The target is a bacterial holo-[acyl-carrier-protein] synthase, the enzyme that attaches a phosphopantetheine arm to acyl carrier protein. The site spans several helices, a short stretch of strand and nearby loops. The binder is a 73-residue helical miniprotein.

Target sequence: MYIGIDIIEIKRIERLFSSNEGFLRKIYTEKEVEYCNQKKNKYQHFAARFATKEAVFKALGTGWIGAMKWTDIELLNDEMGKPYLNLYGSVKELANKKNINNISVSVSHCRDYAIAQVLLVPGSM

Starting binder sequence: SPKFTYPNVIAVLERAAPRLPRGDRGRVEYVLREARAARREGRPIEELEVNVGVALLSIAKTLGDDRVFDLLD

This is the structural model for those sequences.
Amino acid sequence: MYIGIDIIEIKRIERLFSSNEGFLRKIYTEKEVEYCNQKKNKYQHFAARFATKEAVFKALGTGWIGAMKWTDIELLNDEMGKPYLNLYGSVKELANKKNINNISVSVSHCRDYAIAQVLLVPGSM
Amino acid sequence: SPKFTYPNVIAVLERAAPRLPRGDRGRVEYVLREARAARREGRPIEELEVNVGVALLSIAKTLGDDRVFDLLD
Repeated sequence: MYIGIDIIEIKRIERLFSSNEGFLRKIYTEKEVEYCNQKKNKYQHFAARFATKEAVFKALGTGWIGAMKWTDIELLNDEMGKPYLNLYGSVKELANKKNINNISVSVSHCRDYAIAQVLLVPGSM
Repeated sequence: SPKFTYPNVIAVLERAAPRLPRGDRGRVEYVLREARAARREGRPIEELEVNVGVALLSIAKTLGDDRVFDLLD
């Protein structure tokens, strides 16, 4: 099984994305942008999603490379507010090659930081 | 941004890479190689904005140098 964790200052996410919508849309999916923009502290939620994507790359052991896109990793919330991950494209292909069939994610934040942890669990059969 | 140019981007990445731990260094070195190749090919630097931006974020986070974001202003 594979684990990844990332922590990031919310102000750095705001600095990077606050005046560049085109850049933001290349990191976050349309659903992620819609969710975060509805929140009072939207950059806290953008930071949590960025940390989640970083955590997935670390868990896969490749970092970010080549054909993998930041939008291949999507953090959403279900009707109960529980976070869950969708994987797409080259990231999904790599996860399948590693026989990953279960993904756990946990996200937390305080005023200044967001943190995400991801556990990728291979199937036994 | 008038500062978002190949000379400026390459200089920032070159100075930062040897000061970074292995994982962050690998990301920055990858983007540095991409920038050098794109410059040789005559590609507009705007095509690299995402990769450069993420590399700059890694640099700022790890080395505490937020002035690197001036390239994106």

All structures and binding outcomes here come from computation, and none has been measured. Each step edits the running best, initially the starting binder, and is compared with it.

## Step 1: Position 50

What does V50D do to a valine in the binder's third helix that rests against target F23 and K26? It is predicted to diminish binding sharply. The aspartate only grazes K26, and binder R27 loses its salt bridge to target E54. In this setting, the charge apparently does not repay the lost nonpolar contact.

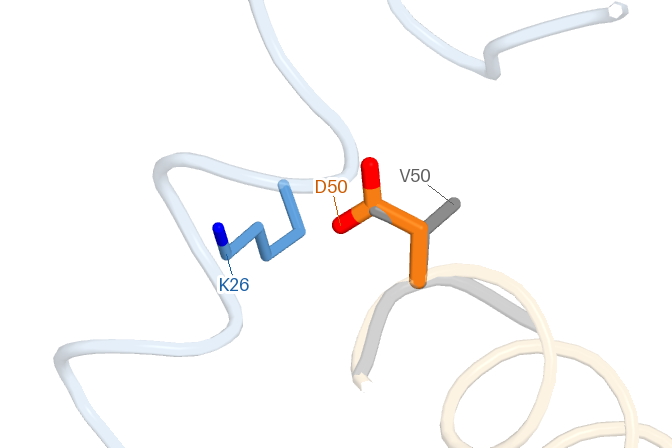
V50D is shown near target K26, with the old side chain gray, the new one orange and target residues blue. Each close-up shows one of several predicted models, with close polar atoms joined by dashes; the text follows the consensus of the predictions, so the two can differ.

## Step 2: Position 69

Binder F69, in the fourth helix, lies against target R15 and L16, so how does F69E fare? The calculation disfavors it. The glutamate finds no stable partner, the binder shifts, and its D66 and D70 lose salt bridges to target R12 and R15. The ring probably helps seat this helix.

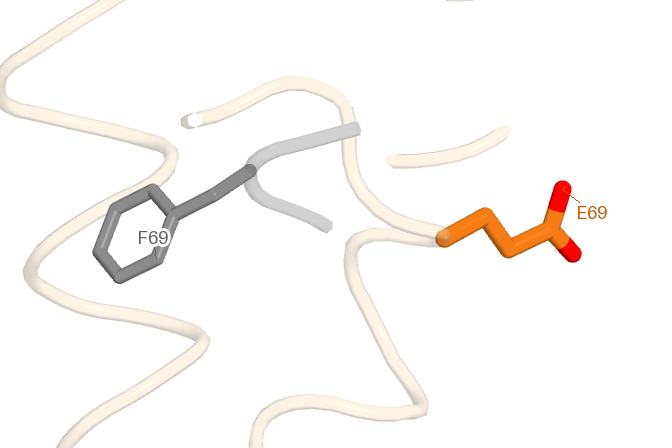
F69E is shown with the old binder overlaid on the new pose and no target residue close enough to draw.

## Step 3: Position 30

What follows when Y30A trims a second-helix tyrosine that covers target loop residues W64, I65 and G66? The modelled interaction gets weaker. Alanine just brushes W64 and is presumably too short to cover the loop.

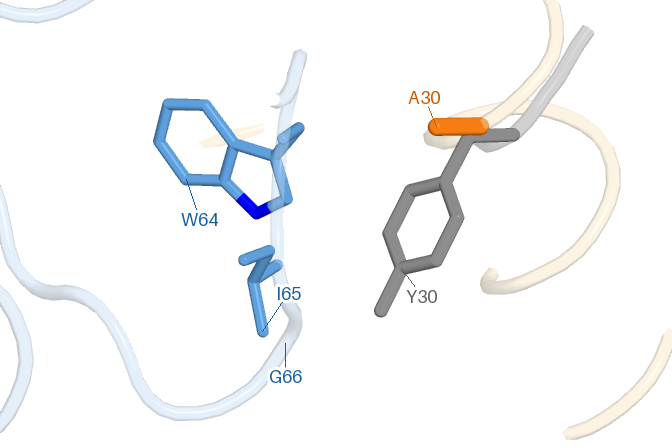
Y30A is shown with target W64, I65 and G66.

## Step 4: Positions 30, 53 and 57

How do Y30M, G53H and L57A fare together? Binder Y30 covers the W64 loop, G53 skims target L16 and F23, and L57 nestles among target I8, R12, L16 and F50. Predicted binding falls steeply, and no reliable pose emerges. Shrinking the leucine could leave a cavity, but the three effects cannot be separated.

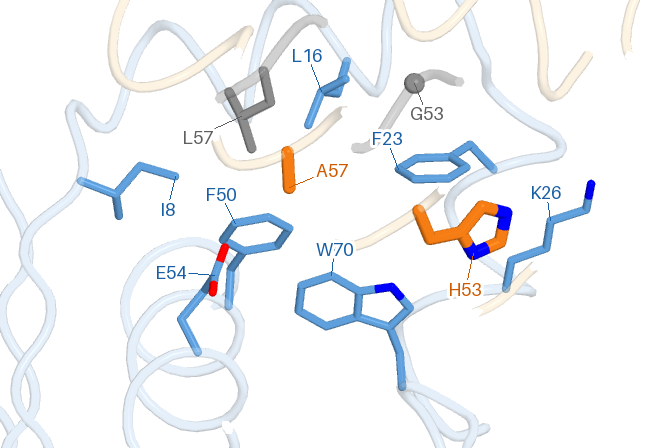
L57A and G53H are shown with target I8, L16, F23, K26, F50, E54 and W70.

## Step 5: Position 58

Does S58T matter, given that this third-helix serine has no lasting contact with the target? It is predicted to boost binding, and T58 joins the running best. The threonine has no lasting contact here either, although binder R27 now leans on target W64. The contacts offer no clear explanation.

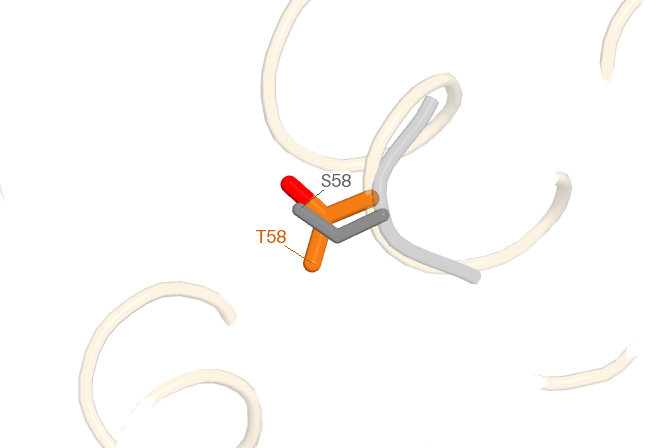
S58T is shown with no target residue close enough to draw.

## Step 6: Positions 30, 50 and 61

What comes of Y30S, V50D and K61N? Binder Y30 touches target G66, and V50 meets target F23 and K26. K61, in the binder's third helix, pairs with target D6, hydrogen-bonds to the I7 backbone and rests on I8.

The calculation strongly disfavors the set. S30 loses touch with the target, and N61 has a hydrogen bond to D6 in place of the salt bridge. These losses may outweigh D50's contacts with target N20, G22, F23 and K26.

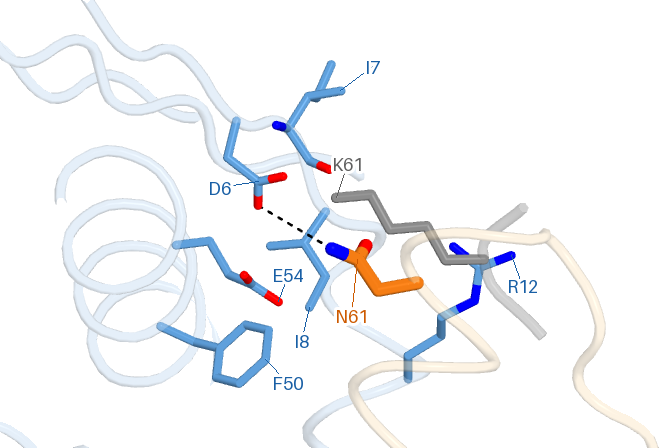
K61N is shown with target D6, I7, I8, R12, F50 and E54.

## Step 7: Positions 24, 27 and 50

What about D24N, R27Y and V50D? In the binder's second helix, D24 has no regular partner, while R27 pairs with target E54 and lies against W64 and W70. V50 still meets target F23 and K26.

The modelled interaction gets stronger, and all three edits are carried forward. Y27 sits against both tryptophans, N24 grazes target D6 and K58, and D50 fits against G22, F23 and K26. Binder N51 also hydrogen-bonds to K26. An aromatic ring plausibly suits the tryptophans, but no single edit can take the credit. Given step 1, the effect of D50 seems to depend on its surroundings.

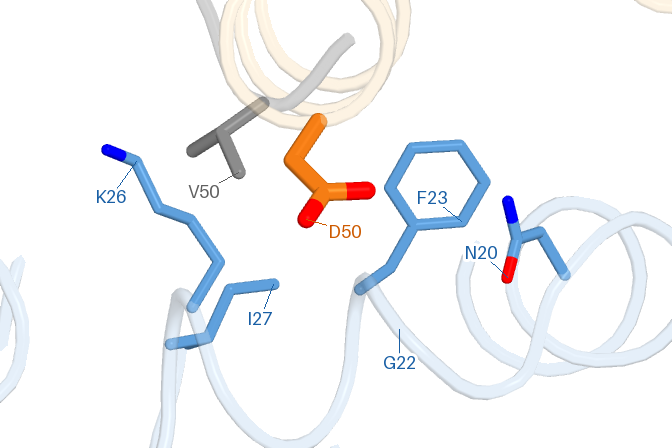
V50D is shown with target N20, G22, F23, K26 and I27.

## Step 8: Positions 26, 60 and 61

How does the binder respond to G26A, A60G and K61D? Its G26 skims target G63 and W64, and its A60 backbone hydrogen-bonds to target R12. K61 now forms salt bridges with both target D6 and E54.

The trio is predicted to diminish binding greatly. A26 presses on the loop and G60 keeps the backbone bond, while D61 faces two acidic residues. Repulsion is a likely contributor, though the other edits may share the cost.

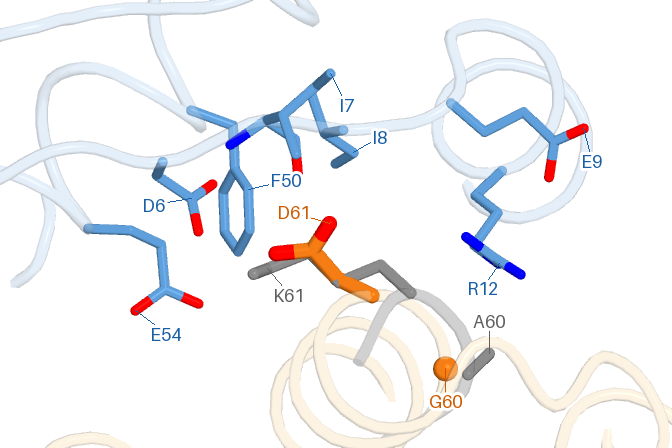
K61D and A60G are shown with target D6, I7, I8, E9, R12, F50 and E54.

## Step 9: Position 26

What does G26E alone do where the binder's second helix passes target G63 and W64? The modelled interaction gets much weaker. Glutamate contacts both residues, but binder Y30 loses target G66 and binder T58 loses a hydrogen bond it had formed with target E54. Glycine may allow a close approach that a side chain disturbs.

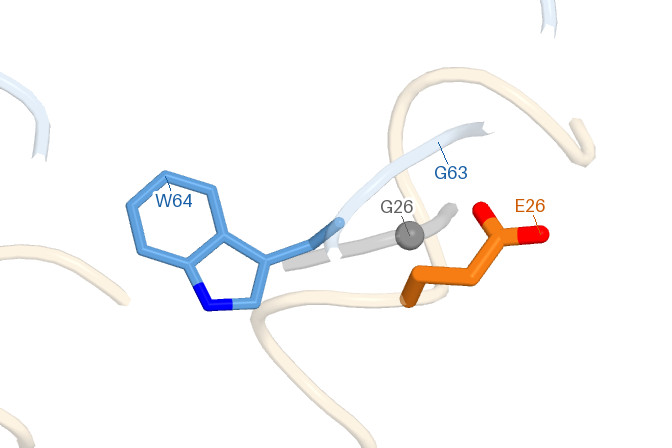
G26E is shown with target G63 and W64.

## Step 10: Position 61

Binder K61 bridges target D6 and E54 and lies along I8 and F50, so what is the effect of K61E? The calculation disfavors the edit. Glutamate keeps the I8 contact but replaces both salt bridges with like-charge neighbors, which suggests that this spot prefers a positive charge.

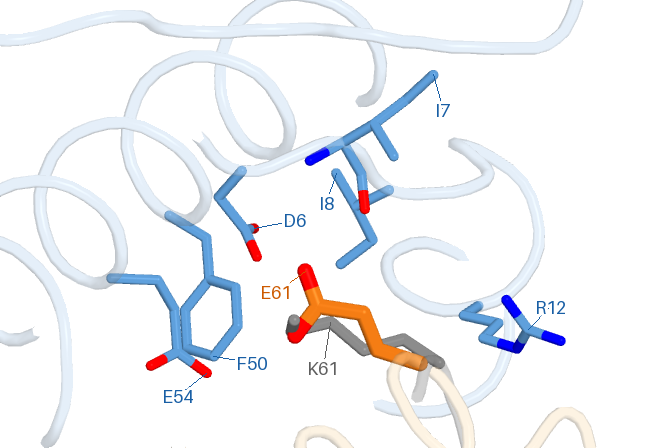
K61E is shown with target D6, I7, I8, R12, F50 and E54.

## Step 11: Position 57

How does L57K fare, replacing the third-helix leucine surrounded by target I8, R12, L16 and F50? Predicted binding drops sharply, leaving no dependable pose. Burying a charge in a mostly nonpolar pocket, beside an arginine, is probably costly.

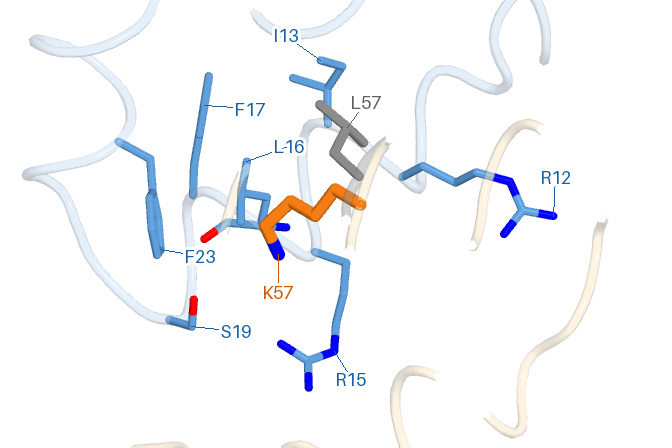
L57K is overlaid on the earlier design's pose with target R12, I13, R15, L16, F17, S19 and F23.

## Step 12: Position 23

What happens when G23L adds a side chain to a second-helix position that only brushes target K58? The edit is favored by the calculation and enters the running best. Leucine settles against target K58, G61 and T62, and binder R22 gains a hydrogen bond to the G61 backbone. Covering this surface seems to outweigh a few contacts lost elsewhere.

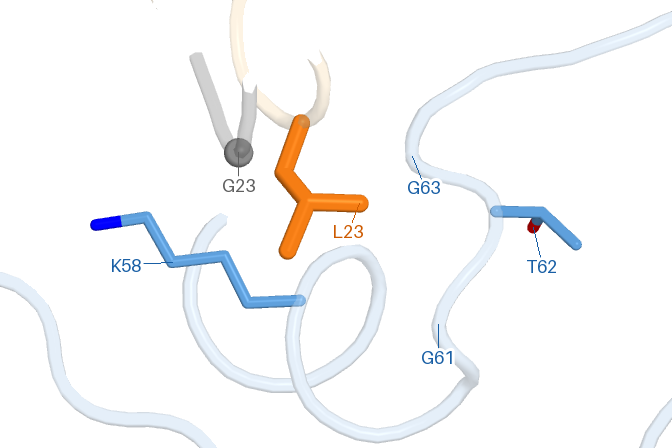
G23L is shown with target K58, G61, T62 and G63.

## Step 13: Position 66

Binder D66, in the fourth helix, forms a salt bridge with target R12, so what does D66M bring? The modelled interaction weakens greatly. Methionine still touches R12 but cannot balance its charge, the likely reason for the drop.

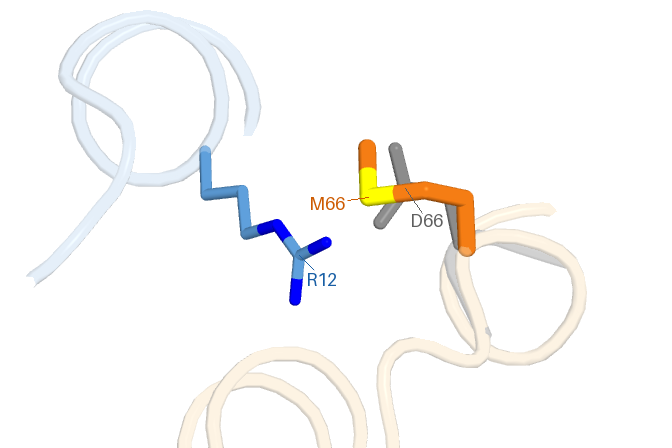
D66M is shown with target R12.

## Step 14: Positions 23, 27 and 61

What results from L23S, Y27R and K61R? Binder L23 covers target K58, G61 and T62, Y27 meets target W64 and W70, and K61 bridges target D6 and E54.

The combination is strongly disfavored by the calculation. R61 keeps both salt bridges and R27 adds one to E54, yet R27 lacks the W64 contact and S23 has no lasting partner. Reduced packing on the loop may be responsible, so this says little about arginine at 61 alone.

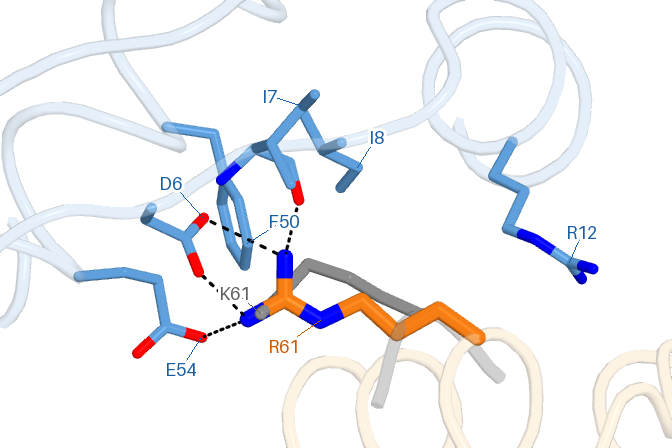
K61R is shown with target D6, I7, I8, R12, F50 and E54.

## Step 15: Position 30

With binder Y30 now resting on target W64 alone, how does Y30L compare? It is predicted to diminish binding substantially. Leucine also touches W64, so the contacts do not explain the loss. Taken with step 3, the result hints that the broad aromatic ring matters.

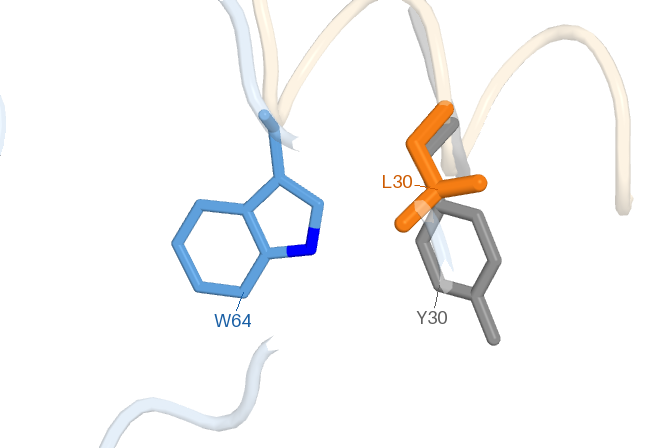
Y30L is shown with target W64.

## Step 16: Positions 49, 69 and 72

What do E49M, F69Y and L72Q do together? Binder E49 hydrogen-bonds to target N20 and touches F23, F69 lies on target R15 and L16, and L72 skims target L16, S19 and F23.

The modelled interaction gets weaker. M49 only grazes N20, Y69 keeps R15 but loses L16, and Q72 has no regular contact. Binder D73 also loses its salt bridge to R15. Several small losses may add up.

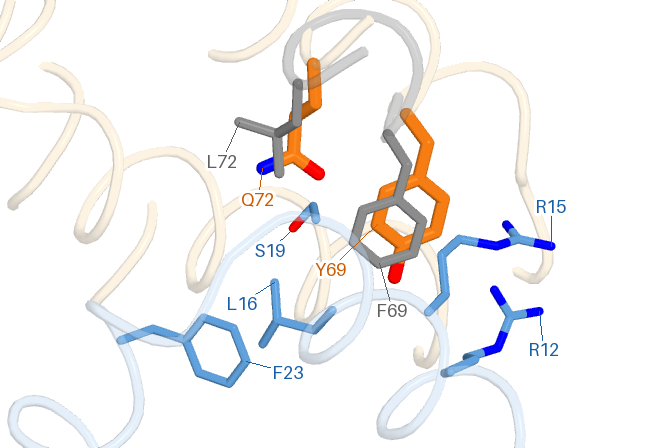
F69Y and L72Q are shown with target R12, R15, L16, S19 and F23.

## Step 17: Positions 27, 61 and 72

How do Y27I, K61E and L72M fare? Binder Y27 lies against the target's W64 and W70, K61 pairs with its D6 and E54, and L72 lightly meets its L16, S19 and F23. The calculation heavily disfavors the set and finds no trustworthy pose. K61E was already disfavored alone, and removing the ring at 27 may compound the loss.

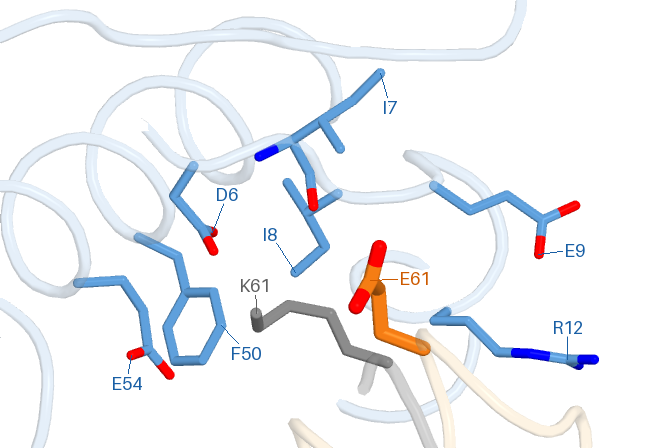
K61E is shown with target D6, I7, I8, E9, R12, F50 and E54.

## Step 18: Positions 23, 53 and 57

What follows from the larger side chains of L23Y, G53I and L57W? Binder L23 covers target K58, G61 and T62, G53 skims target L16 and F23, and L57 sits among target R12, I13, L16 and F50.

Predicted binding falls steeply. Y23 moves onto target E54 and K58, I53 reaches N20, and W57 adds I8 to the leucine's partners. Binder K61, however, stops packing against F50 and E54. The combined bulk may distort the fit despite the new contacts.

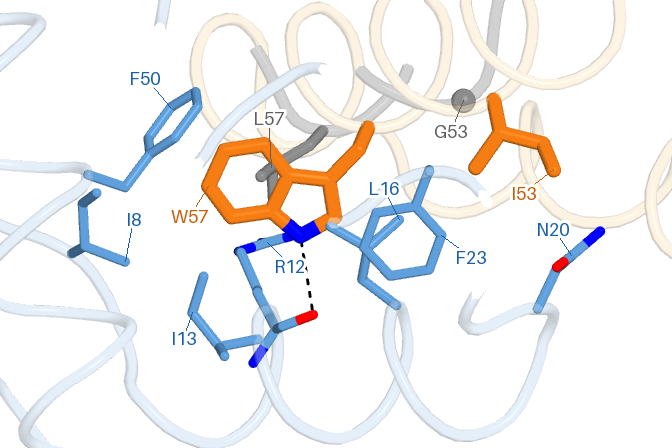
L57W and G53I are shown with target I8, R12, I13, L16, N20, F23 and F50.

## Step 19: Positions 22, 26 and 57

What is the effect of R22K, G26S and L57N? Binder R22 hydrogen-bonds to the target's G61 backbone, G26 brushes target W64, and L57 occupies the pocket by target L16 and F50. The modelled interaction becomes far weaker, with no convincing pose. A polar residue in that pocket and a side chain at 26 are both plausible causes, though neither is isolated.

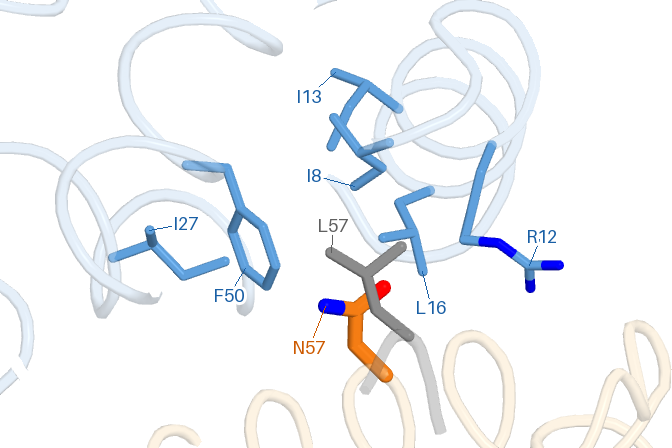
L57N is shown with target I8, R12, I13, L16, I27 and F50.

## What this target wants

The best design overall comes from step 12 and carries G23L, D24N, R27Y, V50D and S58T. Its modelled interface is confident, and its predicted binding is far stronger than that of the starting binder.

Final binder sequence: SPKFTYPNVIAVLERAAPRLPRLNRGYVEYVLREARAARREGRPIEELEDNVGVALLTIAKTLGDDRVFDLLD

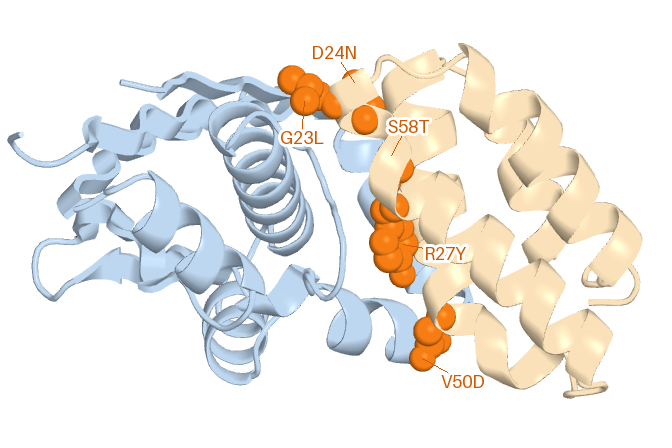
The final complex is shown with the target pale blue, the binder pale orange and the side chains that differ from the start as orange spheres.

The predictions favor a core of nonpolar contacts, with binder L57 in the pocket formed by target R12, I13, L16 and F50, and binder F69 against target R15 and L16. Along the target's loop, they favor leucine at binder position 23, glycine at 26 and tyrosine at 30. Tyrosine at 27, against target W64 and W70, is favored as part of a set with N24 and D50. T58 is also favored, for unclear reasons.

Around this core, the predictions favor matched charges: binder K61 between target D6 and E54, and binder D66 opposite target R12. They disfavor a charge at 57, glutamate at 26, 61 or 69, loss of the acid at 66, loss of the ring at 30, and V50D on its own in the starting binder. Added bulk is favored where leucine covers open surface at 23, but disfavored when 23, 53 and 57 are all enlarged further at once.